A binder for this site on proteophosphoglycan, from Rhodospirillales, had to cover a patch of methionine, leucine and aromatic side chains while accommodating the acidic residues and the arginine on the loops around it. All structures and binding effects described here came from structure prediction, and none was measured in a laboratory.

Target sequence: MKSSGQAARHQGRPAKKAPQDCGDLGLRIDRGGGWFYHGSPIDRKEMVCLFAGMLRRHDDGSYWLETEDETGTIEVDDVPFLAVELFTFSCGRDQVVSFRTNVDELVTVDDDHPLRVAECPDTGEPLPYVYLRDGLEARLARPVYYELVARGVEEKVGGDDLYGVWSSGIFFPLGRLSDSD

Starting minibinder, 70 residues: MTEEDAKEIVRKGKELLKSDPKSKKYKRLAAELVVELVAGGYLGPQFPNAKKMNETYMRILVKVVIEMLE

Predicted starting complex, target first:
Amino acid sequence: MKSSGQAARHQGRPAKKAPQDCGDLGLRIDRGGGWFYHGSPIDRKEMVCLFAGMLRRHDDGSYWLETEDETGTIEVDDVPFLAVELFTFSCGRDQVVSFRTNVDELVTVDDDHPLRVAECPDTGEPLPYVYLRDGLEARLARPVYYELVARGVEEKVGGDDLYGVWSSGIFFPLGRLSDSD
Amino acid sequence: MTEEDAKEIVRKGKELLKSDPKSKKYKRLAAELVVELVAGGYLGPQFPNAKKMNETYMRILVKVVIEMLE
Repeated sequence: MKSSGQAARHQGRPAKKAPQDCGDLGLRIDRGGGWFYHGSPIDRKEMVCLFAGMLRRHDDGSYWLETEDETGTIEVDDVPFLAVELFTFSCGRDQVVSFRTNVDELVTVDDDHPLRVAECPDTGEPLPYVYLRDGLEARLARPVYYELVARGVEEKVGGDDLYGVWSSGIFFPLGRLSDSD
Repeated sequence: MTEEDAKEIVRKGKELLKSDPKSKKYKRLAAELVVELVAGGYLGPQFPNAKKMNETYMRILVKVVIEMLE
């Protein structure tokens, strides 16, 4: 419903720009975090990291690359980043969970960078995400998600038995346990 | 890629950014840079023809390449 992108408040950016080819840049980020220009992969990680630094999400949910002088839309199939490595520190309620993304950004799961699990509406399949910045999120790669689940514990929250992980003093639910017991 | 090749790419990129995109100079620099970036492994071998590349994308790409090589 509401956009979470802070940098996207540039929707009022005035325009003294050339209107030709404005909008679509021909770039796409696929579900695995790969970057493509008209289907040709951009394989240099250094390039991808620099493009990622220009990425903005606008209030309407669209994704843009923005520099001082250039702006244009890109396609993003799901979310722009992929969490590819999990780190945990301490244990129990003192645990801290962090991820490294495919663009080498590090994020610690806390109240500013929440972990959430959505459901695929068609299949019910869990879709785990971590918030990075400026409305931008990473999806957890499947092996990373399985590692995260292995660090989970049962907690009772508001009368519900939930399975989830502690990070930074906060419990982040991953799923609901059965009421049958 | 050699250090000299990288310096030449950076020089051409900076010159392209100052050029009128409708000029012969811009078109020549864009074509040369795409060929050199493909040869250097920064672009895939099936990257679109420079004449058909989005101008805004070309400028962003050149800025990225300058940042990488400088």

The binder's third helix laid Y57, I60, V64 and M68 across the nonpolar patch, which included target M47, L50, F51 and M54. From the same helix, R59 and K63 reached the acidic loop carrying target D69 and E70. The preceding binder loop met target Y37 and R44. This was the first working design, against which candidates were compared until one replaced it.

The first candidate combined V64M and M68A, and the calculation strongly disfavored it. V64 had nestled among target M47, L50, F51 and M54, while M68 had covered target E46, M47 and L50. The candidate could not be placed reliably on the target. Crowding at position 64 and lost coverage at 68 were both plausible causes.

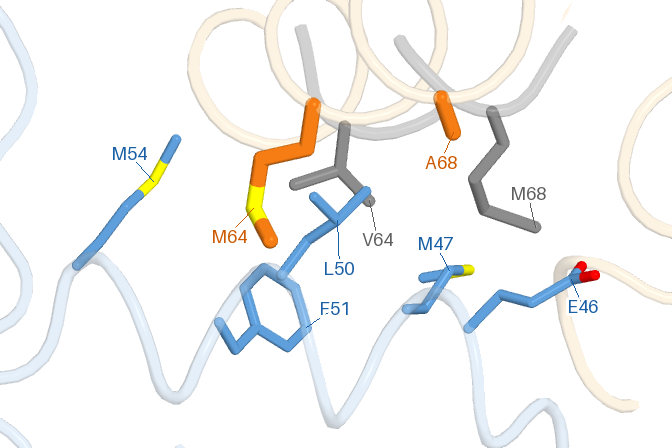
V64M and M68A beside target E46, M47, L50, F51 and M54, with old side chains gray, new ones orange and target residues blue. Only one of the repeated predictions is pictured each time, with dashes for its possible hydrogen bonds; the text follows the consensus of the predictions, so the two can differ.

F47L with K63Y was disfavored. In the binder loop, leucine still lay against target Y37, as phenylalanine had. Tyrosine at 63 rested on target M54 but gave up the lysine's salt bridges to target D69 and E70, and binder E67 left target L50. The missing charge was a likely cost, though the edits were not separated.

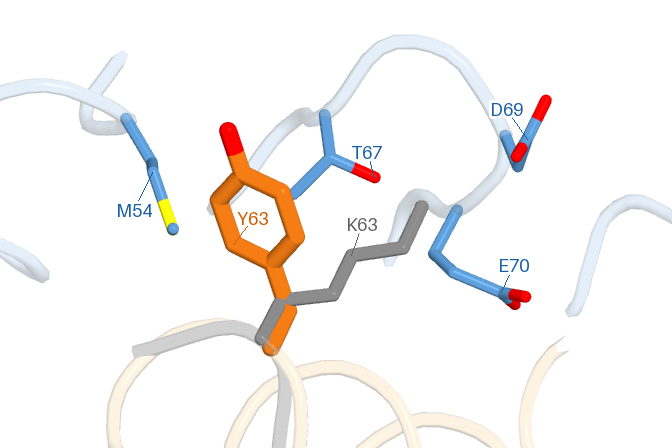
K63Y with target M54, T67, D69 and E70.

The loop edits Y42F and G44A were favored by the calculation, and both entered the working design. F42 lay against target R44 and M47 just as tyrosine had, suggesting that the hydroxyl was dispensable. A44 brushed target S40, where glycine had made no lasting contact. Alanine may also have stiffened the loop, but neither edit could be credited alone.

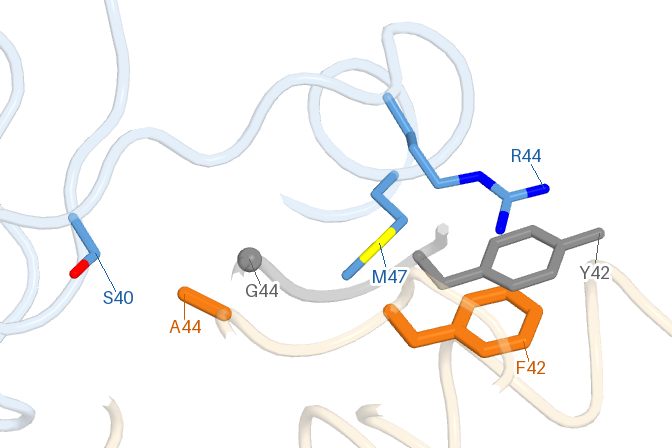
Y42F and G44A near target S40, R44 and M47.

Next came I60Y and K63H, a pair that was strongly disfavored. I60 had fitted among target F51, M54, L65 and E70. Tyrosine lost target F51, although it formed hydrogen bonds to the target backbone at L65, E70, T71 and G72. Histidine, shorter than lysine and mostly uncharged, only grazed target M54 and T67. The new hydrogen bonds apparently could not repay the altered packing and lost salt bridges.

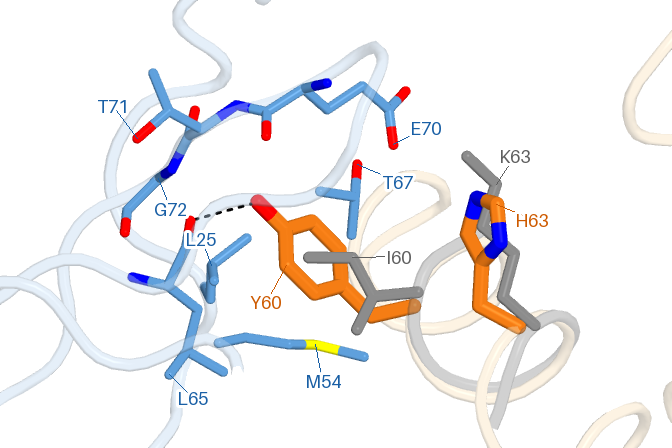
I60Y and K63H among target L25, M54, L65, T67, E70, T71 and G72.

N54D together with R59F was also heavily disfavored. In the loop, N54 had formed a hydrogen bond to the backbone of target D24, whereas aspartate made only glancing contacts there. F59 stayed against target E70 but could not keep the arginine's salt bridge. Both edits made the binder more negative beside acidic target residues, which may explain the result.

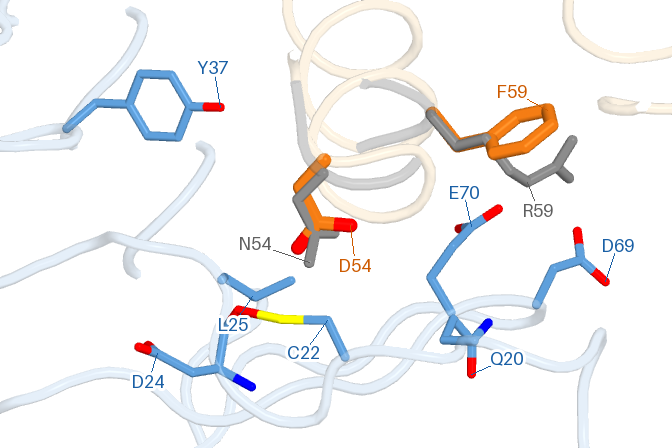
N54D and R59F with target C22, D24, L25, Y37 and E70.

For P21Q with T56Y, the calculation strongly disfavored the change. Position 21 had no stable target contact before or after. On the third helix, T56 had touched target L25 and E70, but tyrosine reached target Q20 and C22 instead, hydrogen bonding to Q20. Among other shifts, binder R59 stopped packing against target E70 and binder I60 left target L65, so the large ring may have displaced the helix.

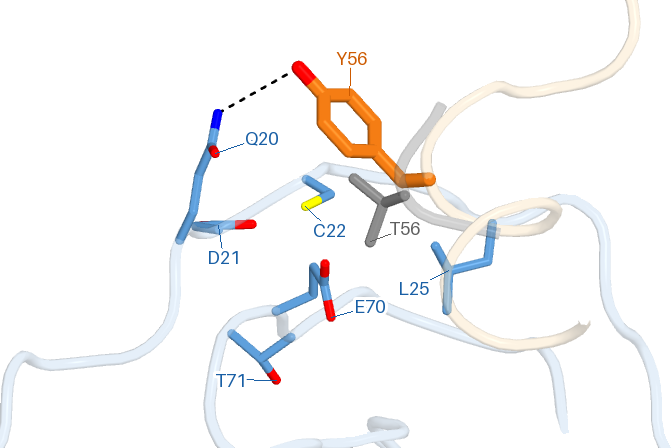
T56Y beside target Q20, C22, L25 and E70.

The candidate carrying G41K and L61F was disfavored by a wide margin. G41 had only skimmed target R44, and K41 made a backbone hydrogen bond to it. L61 had lightly touched target M47 and F51, while phenylalanine settled against M47 alone. These contacts did not explain the loss.

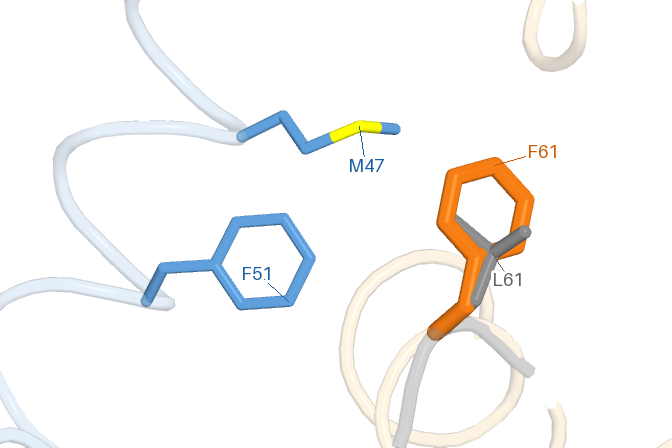
L61F next to target M47 and F51.

P21N and N54V together were strongly disfavored, and the model found no dependable arrangement of the complex. P21 had held no stable contact, while N54 had bonded to the backbone of target D24. Valine has no side-chain hydrogen bond donor, a possible explanation, although replacing the proline could also have affected the binder's fold.

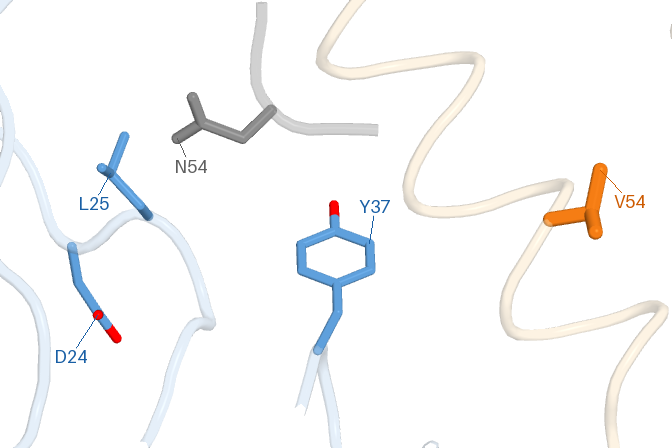
N54V, laid onto the earlier design's pose, near target D24, L25 and Y37.

Pairing P21S with R59E gave a strongly disfavored candidate whose position on the target was uncertain. R59 had formed a salt bridge with target E70, and glutamate would be expected to turn that attraction into repulsion. A contribution from position 21 again could not be excluded.

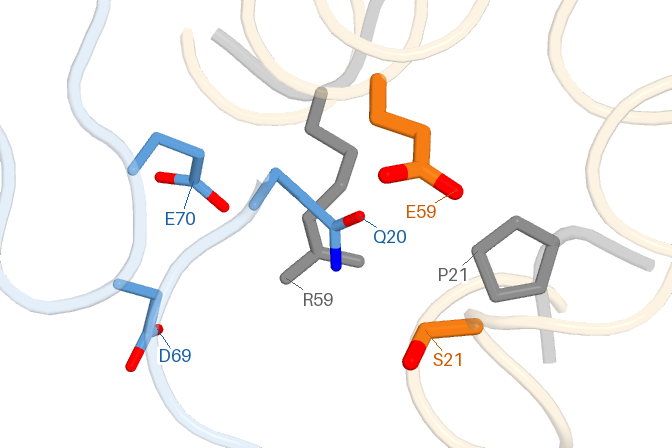
R59E and P21S, laid onto the earlier design's pose, with target Q20, D69 and E70.

The single edit I60F was disfavored. The ring gained target L25, E66, T67 and T71 but lost target F51, while binder K63 shifted its packing from target E70 to T67. Touching more of the target did not improve predicted binding, which suggested that compact isoleucine fitted this spot better.

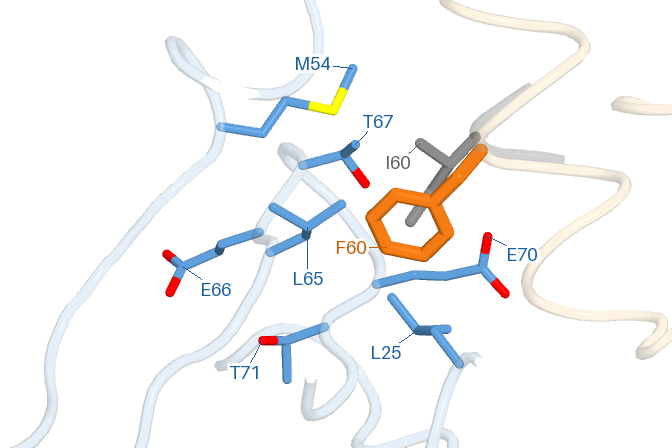
I60F among target L25, M54, L65, E66, T67, E70 and T71.

K63E, made alone, was strongly disfavored by the calculation. Lysine had paired with target D69 and E70, and with glutamate no trustworthy binding mode emerged. Because no other edit accompanied it, this reversal gave direct support to the inference that the acidic loop needed a positive partner.

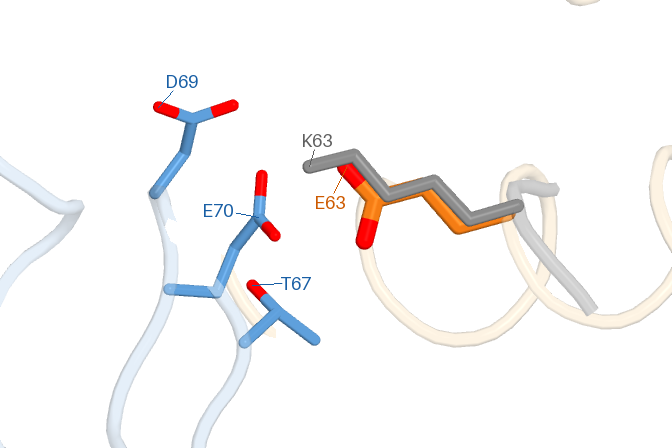
K63E, laid onto the earlier design's pose, beside target T67, D69 and E70.

T56I was neither favored nor disfavored, so threonine stayed. Isoleucine kept the contacts with target L25 and E70, though binder M68 lost touch with target L50. Both side chains branch at the beta carbon, and that shape may have mattered more than the hydroxyl.

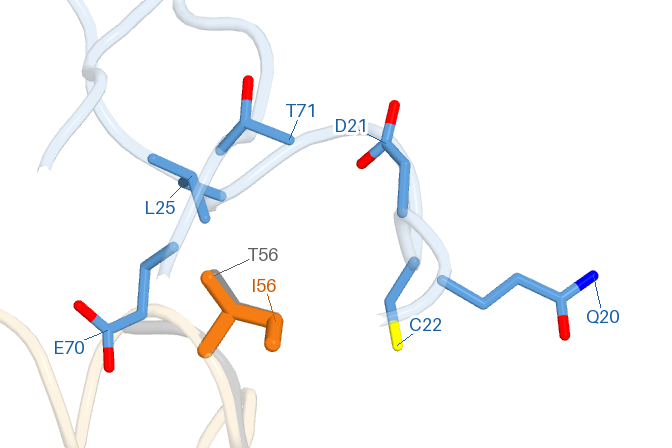
T56I with target C22, L25, E70 and T71.

In the loop, F42W with Q46L was heavily disfavored. Tryptophan met target R44 and M47, as phenylalanine had, whereas leucine lost the glutamine's hydrogen bond to target S40 and found no other partner. The lost bond, the bulkier ring or both could have been responsible.

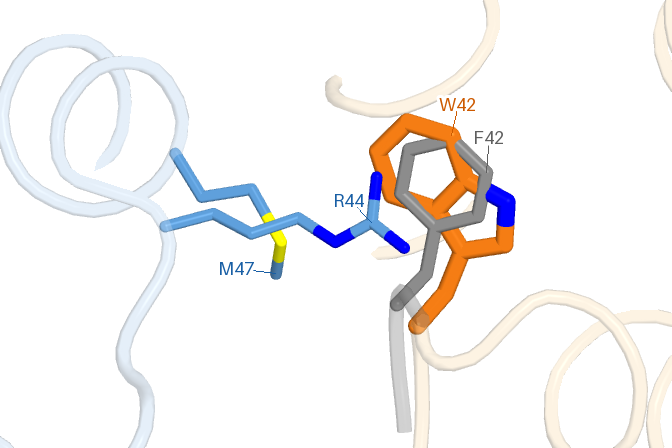
F42W against target R44 and M47.

P48S was favored and joined the working design. Although this loop proline had touched target Y37 in the starting design, it no longer had a persistent contact, and serine made none either. Contacts therefore offered no explanation. Serine may have freed the backbone to seat the neighboring residues better.

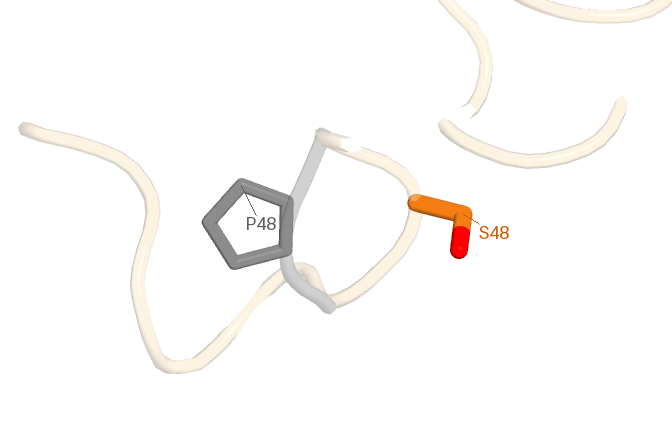
P48S, with the old binder laid onto the new pose and no target residue close enough to draw.

With V64K, the candidate was strongly disfavored. Lysine still reached target L50, F51 and M54 but lost the valine's contact with target M47. Binder I60 also left target L65, and binder E67 left target L50. A long, charged side chain was probably costly to bury in this nonpolar patch.

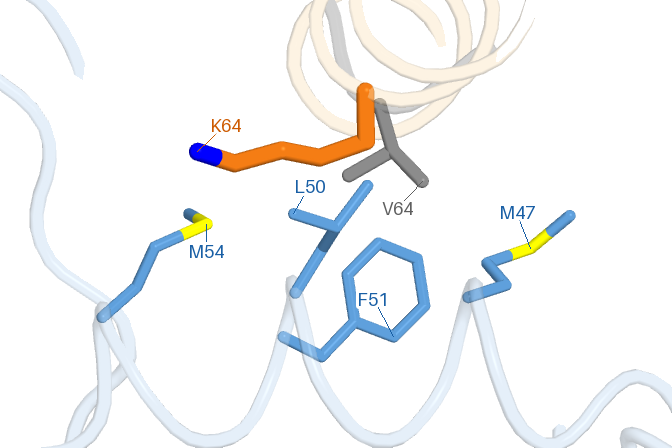
V64K among target M47, L50, F51 and M54.

M53L left the calculation essentially indifferent and was not carried forward. Leucine took over the methionine's contact with target Y37, and binder N54 gained a backbone hydrogen bond to that tyrosine. Either nonpolar side chain seemed adequate at this loop position.

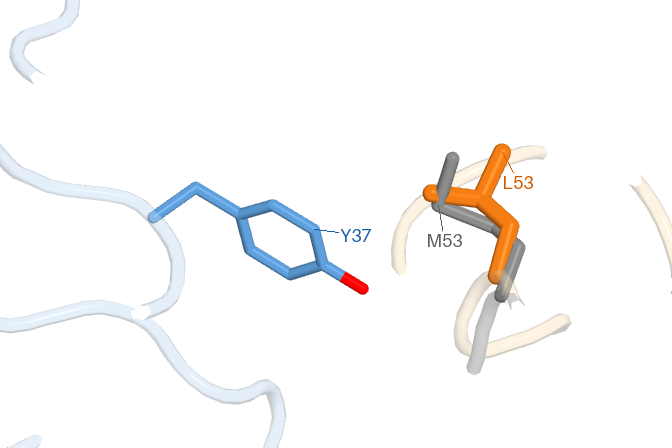
M53L beside target Y37.

The best design overall carried Y42F, G44A and P48S. The calculation strongly favored it over the start and predicted its interface with confidence.

Final sequence: MTEEDAKEIVRKGKELLKSDPKSKKYKRLAAELVVELVAGGFLAPQFSNAKKMNETYMRILVKVVIEMLE

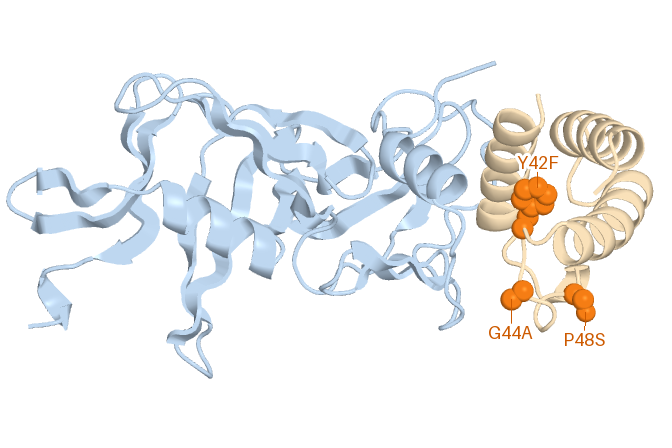
The whole final complex, with the target pale blue, the binder pale orange and the side chains that differ from the start as orange spheres.

Against this target, the predictions favored a helix with closely fitted nonpolar side chains: Y57 against target L27, Y37 and F51, compact I60 and V64 around target F51 and M54, and M68 over target M47 and L50. They also favored positive R59 and K63 facing the target's acidic loop, and accepted threonine or isoleucine at 56. In the binder loop, the preferred combination was F42 against target R44 and M47, together with A44 and S48, while F47 and either methionine or leucine at 53 covered target Y37.

The clearest things to avoid were an aromatic ring at 60, a negative charge at 63 and lysine at 64. Paired edits argued more tentatively against bulky rings at 56 and 61, tryptophan at 42, trimming M68, removing the charge at 59, and giving up the hydrogen-bonding amides of Q46 and N54.